Substitutions in a minibinder designed against a Streptomyces polyketide cyclase

Target, a polyketide cyclase from Streptomyces: MRLADGPHVECEIEISAEPKRVWELVSDISTSVRHSPELQEVEWLDGADGPAVGARFSGRNRNDVLGEWRTVSRIVEMVEQCSFRWEVVYGDRTSGEALAIWTYLLEPVAEGSGTRLRHGMRIGPARGPLHDFVEKYPEKEEQIIDGRLALLRTGIEATLAGVKAEAEA

Starting design, a 65-residue minibinder: MTREELIEEVTKKSKKYKKENPDISEDELEEYAFEATQELAPELNLYEAFFLAKVVMEEIEKQEN

The site combines a target loop, D64 to G67, with a largely helical stretch from P129 to L151. Target residues V65, L66, L130, F133, I144 and L151 provide a nonpolar surface, accompanied by Y137 and the charged D132, K136 and K140. The binder meets this surface mainly with helix 3 and the loop before it, while helix 1 reaches the target loop and helix 2 pairs acidic side chains with target K136. Nothing here is measured: the structures and all effects on binding are computed predictions.

Each mutant is made from, and compared with, the running best, which is initially the starting design. All substitutions are in the binder.

Y47F, in helix 3, is disfavored by the calculation. Binder Y47 lies against target L66, L130, F133, I144, G147, R148 and L151, and phenylalanine keeps the same neighbors. Only the hydroxyl is removed, which suggests that it contributes something, but the contacts do not show what.

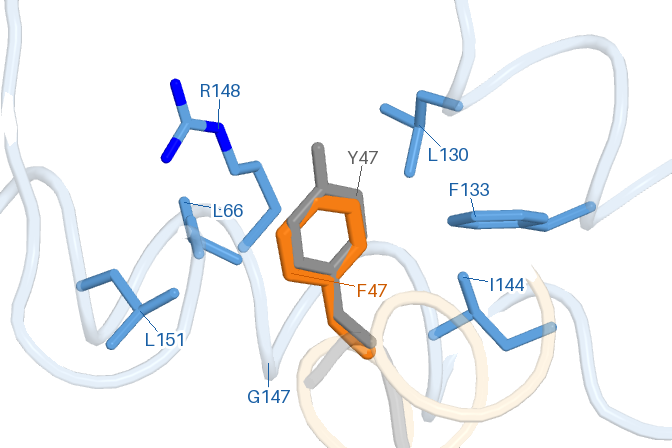
Y47F, with the old side chain in gray, the new one in orange, and target L66, L130, F133, I144, G147, R148 and L151 in blue. These views use one predicted model apiece and draw its polar contacts as dashes; the text goes by what most predictions agree on, which may be fewer bonds.

E31R+F51H gives a poorer predicted binder. In helix 2, E31 only grazes target Y137, whereas arginine rests against it and forms a salt bridge with target E139. In helix 3, histidine retains the contacts of F51 with target L66 and F133. A more polar ring may suit these hydrophobic partners less well, although the effects of the two substitutions cannot be separated.

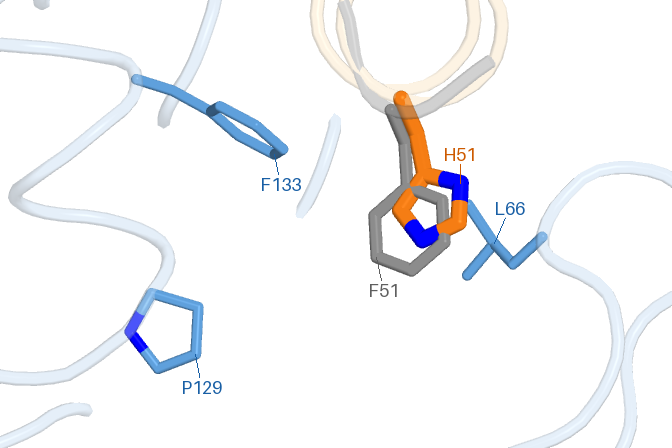
F51H beside target L66, P129 and F133.

The calculation disfavors E30L, in helix 2. Leucine still touches target K136 but cannot form the salt bridge that glutamate makes. Elsewhere, binder F34 gains target Y137, binder F50 trades target K140 and I144 for K136, and binder K54 leaves target F133. The cost may come from the missing charge pair, the shifted packing or both.

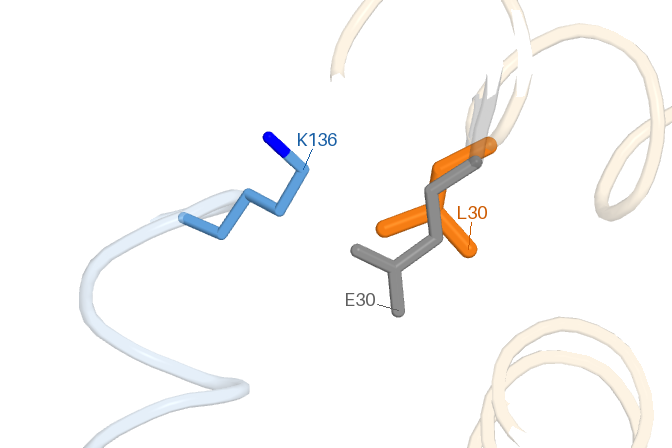
E30L next to target K136.

E30K+L46Y is a poorer predicted binder than the running best. K30 contacts and hydrogen bonds to target Y137, but the salt bridges from binder positions 27 and 30 to target K136 are gone, as is the contact of binder K54 with target F133. At the start of helix 3, Y46 keeps target K140 and Q143 and loses I144. Reversing a charge near a lysine and giving up a nonpolar contact are both plausible causes.

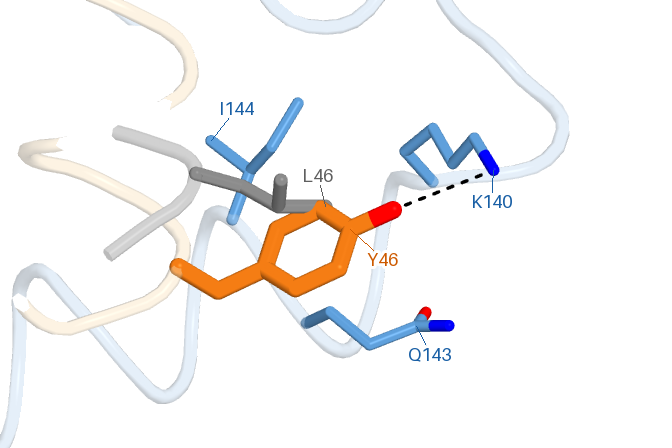
L46Y with target K140, Q143 and I144.

E48D, in helix 3, is strongly disfavored by the calculation. Binder E48 lies against target V65 and L151, and the mutant cannot be placed reliably on the target. Since aspartate keeps the charge, the loss may reflect its shorter reach toward these nonpolar residues or its lower tendency to form a helix.

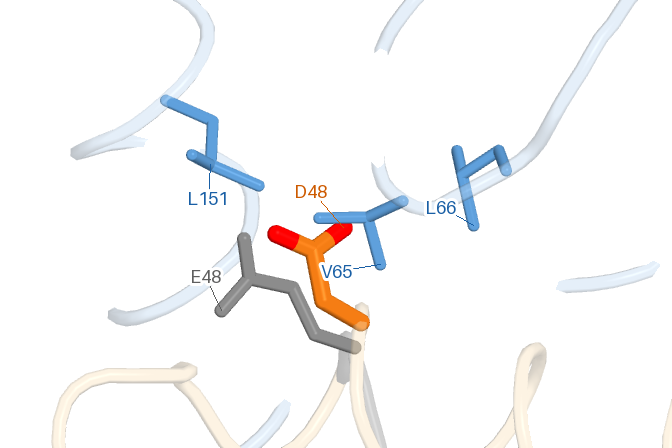
E48D with target V65, L66 and L151.

N45Y, in the loop before helix 3, makes a poorer predicted binder. Asparagine hydrogen bonds to the backbone of target G147, while tyrosine gives up that bond and spreads over target G147, A150 and L151. Binder F34 gains target F133 and Y137, but binder Y47, E48 and F50 lose target L66, L151 and K140, respectively. The larger ring seems to add surface at the expense of the seating of helix 3.

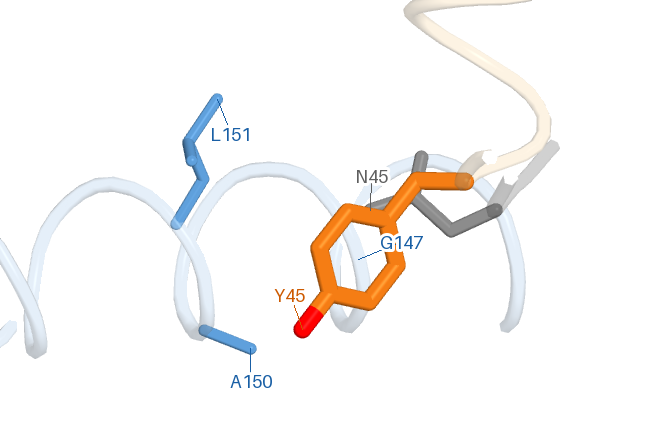
N45Y beside target G147, A150 and L151.

R3E+Y47K is a far poorer predicted binder. In the running best, R3 of helix 1 touches target D64, V65 and G67 and hydrogen bonds to the backbone of target V65 and L66. The mutant yields no dependable complex. Glutamate cannot donate those bonds, and lysine would bring a charge into the mostly hydrophobic surroundings of binder Y47, so either could be responsible.

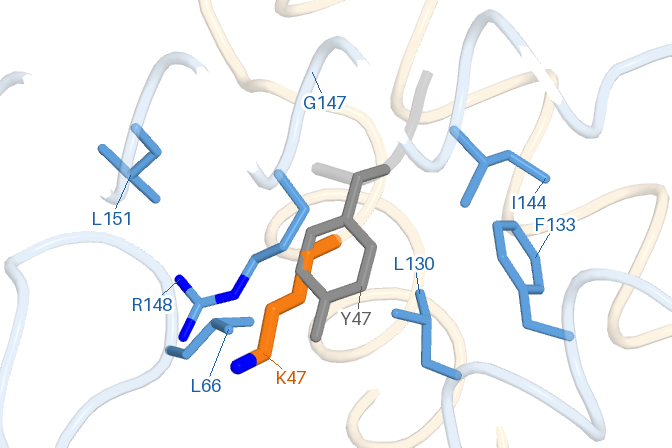
Y47K among target L66, L130, F133, I144, G147, R148 and L151.

The calculation strongly disfavors Y47L+L52E. Both positions are in helix 3, and how the mutant would sit on the target is uncertain. Leucine probably fills less of the space that Y47 occupies, and glutamate puts a charge where L52 meets the nonpolar target V65. Neither substitution is tested alone.

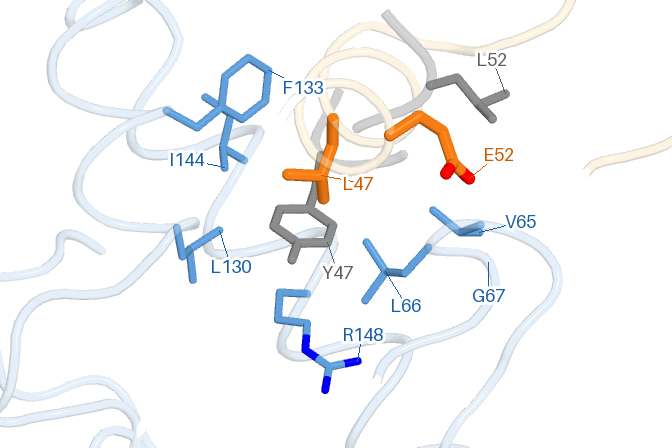
Y47L+L52E with target V65, L66, G67, L130, F133, I144 and R148.

With N45T, the design becomes a far poorer predicted binder. No trustworthy arrangement of the two chains emerges. The short, branched threonine may be unable to reach the backbone of target G147 as asparagine does. However, N45Y also loses that hydrogen bond and suffers less, so the bond alone does not explain the size of this effect.

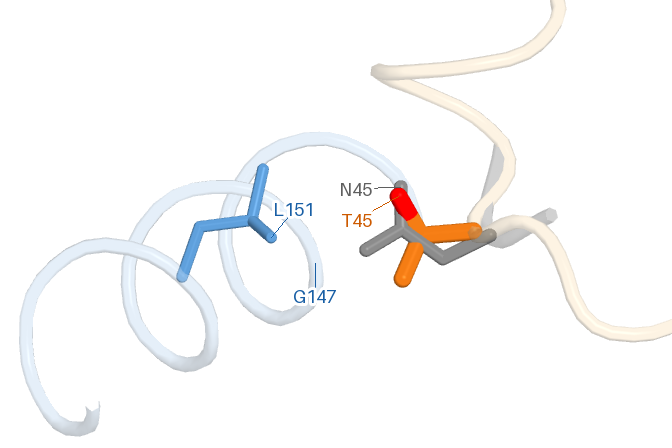
N45T next to target G147 and L151.

R3E+E48A is heavily disfavored by the calculation. Its interface is too uncertain to describe, but both original side chains touch target V65. Glutamate at position 3 would bring a negative charge near target D64, and alanine at position 48 offers little to target V65 and L151. Both changes may loosen the hold on the target loop.

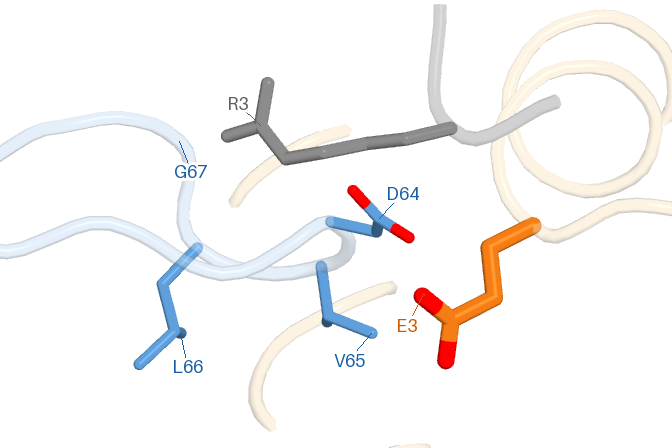
R3E with target D64, V65, L66 and G67.

R3L on its own gives a far poorer predicted binder. It too lacks a reliable placement, and here the effect belongs to position 3 alone. Leucine is neutral, so repulsion from target D64 is not needed for a large loss. More likely the arginine itself matters, with its positive charge and its hydrogen bonds to the target backbone.

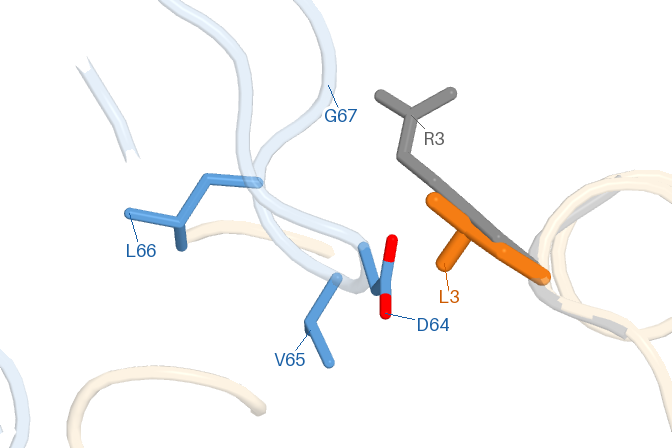
R3L, superimposed on the earlier design's pose, with target D64, V65, L66 and G67.

For L46K+F50K, the calculation is strongly unfavorable. In the running best these helix 3 residues together cover target F133, Y137, K140, Q143 and I144, while the mutant has no well-defined binding mode. Two lysines would set positive charges against nonpolar surface and near target K140, a likely penalty that cannot be apportioned between them.

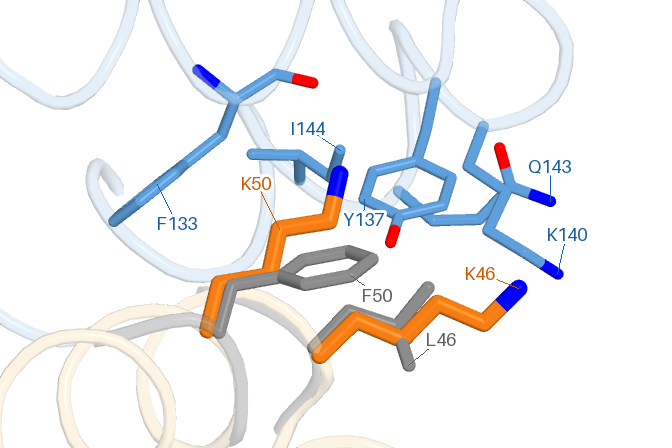
L46K+F50K, superimposed on the earlier design's pose, with target F133, Y137, K140, Q143 and I144.

F51Y+K54R, in helix 3, is favored by the calculation and becomes the running best. Y51 preserves the contacts of phenylalanine with target L66 and F133. R54 stays against target F133 and adds a salt bridge to target D132, though it also approaches the positive target K136. The salt bridge is the most visible gain, but this mutant alone cannot show which substitution helps.

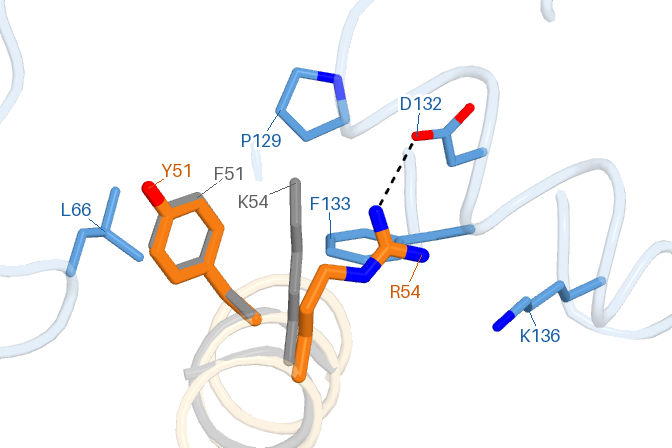
F51Y+K54R with target L66, P129, D132, F133 and K136.

F50L gives a better predicted binder and is carried forward together with Y51 and R54. Leucine keeps target F133, Y137 and I144 and no longer touches target K140. No contact is added, so the contacts offer no direct explanation. Phenylalanine may simply be bulkier than this part of the interface comfortably accepts.

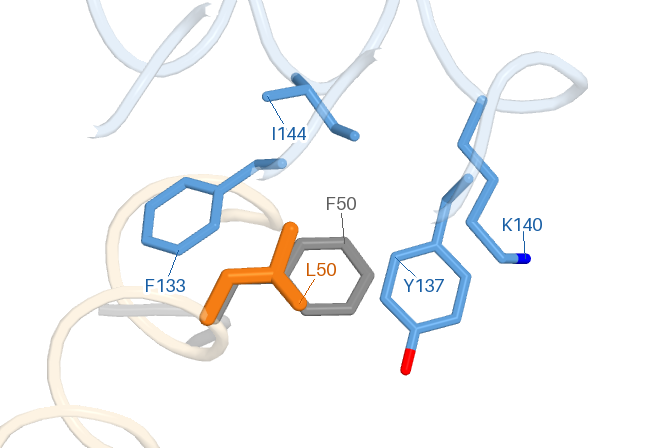
F50L with target F133, Y137, K140 and I144.

R54K leaves predicted binding about the same, and the running best retains R54. Lysine keeps target F133 and loses the salt bridge to target D132, while binder Y51 picks up target P129. The bridge therefore appears dispensable. This points to Y51 as the likelier source of the gain from F51Y+K54R, although position 50 has changed in the meantime.

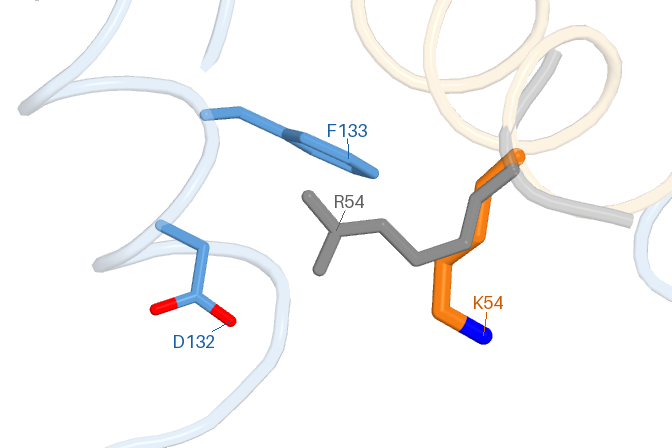
R54K beside target D132 and F133.

The calculation favors L50A, which joins the running best. Alanine touches only target F133, giving up Y137 and I144. Helix 2 gains contacts instead: binder E30 with target K136, binder E31 with target Y137, and binder F34 with target K140. A small side chain on helix 3 may let its neighboring helix settle closer to the target, which would fit the order of phenylalanine, leucine and alanine.

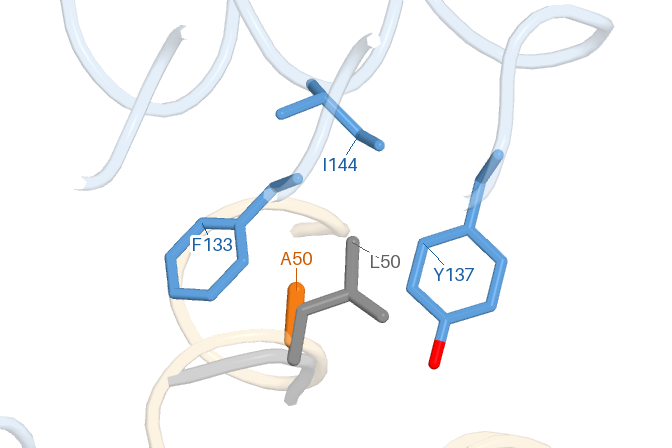
L50A with target F133, Y137 and I144.

E31D, in helix 2, is neither favored nor disfavored by the calculation, so E31 stays. Glutamate rests against target Y137, whereas aspartate forms a salt bridge with target K136. The two interactions may be of similar value.

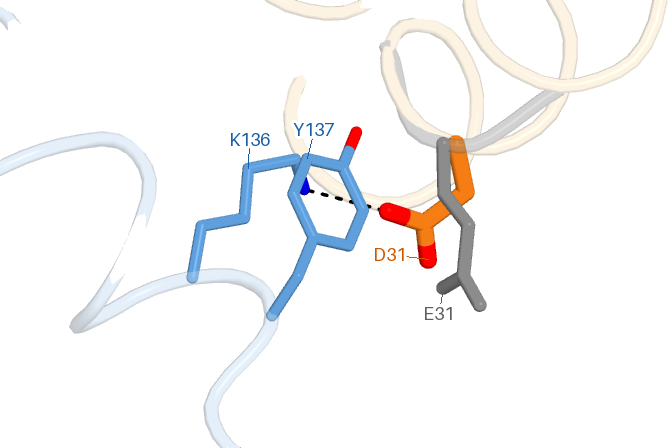
E31D next to target K136 and Y137.

The best design overall is F50A+F51Y+K54R, a far better predicted binder than the starting design, with a confidently modelled interface. Its sequence is: MTREELIEEVTKKSKKYKKENPDISEDELEEYAFEATQELAPELNLYEAAYLARVVMEEIEKQEN

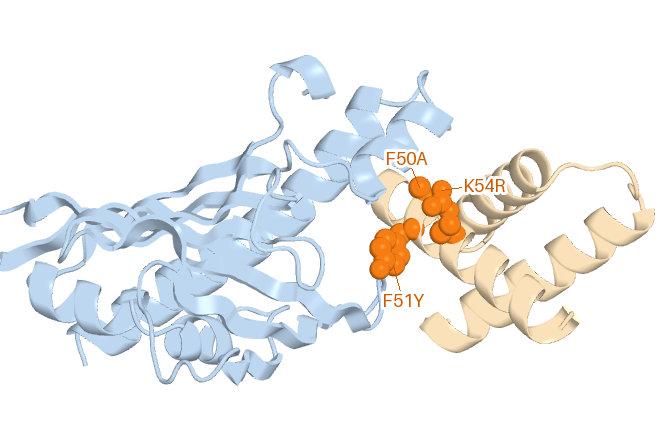
The whole final complex, with the target in pale blue, the binder in pale orange, and the side chains changed by F50A+F51Y+K54R as orange spheres.

Against this target, the predictions favor a binder that lays helix 3 across the nonpolar surface. Binder Y47 is central, reaching from target L66 to L151, and tyrosine is preferred there even over phenylalanine. Position 51 appears best served by tyrosine against target L66 and F133. Position 50 favors a small nonpolar side chain, with alanine ahead of leucine and leucine ahead of phenylalanine. Binder L46 and L52 supply hydrophobic contacts with target I144 and V65, respectively, although they are varied only in pairs with other positions.

Around this core, the predictions favor keeping binder R3 for the backbone of target V65 and L66, binder N45 for the backbone of target G147, and the full length of binder E48 against target V65 and L151. Acidic residues suit the neighborhood of target K136: in the best design binder D27 forms a salt bridge with it and binder E30 lies against it. There is some latitude at position 54, for arginine or lysine, and at position 31, for glutamate or aspartate. The calculation argues against replacing R3, E30 or N45, shortening E48 and adding bulk at position 50, and, on the weaker evidence of paired substitutions, against placing charges at positions 46, 47, 50 and 52.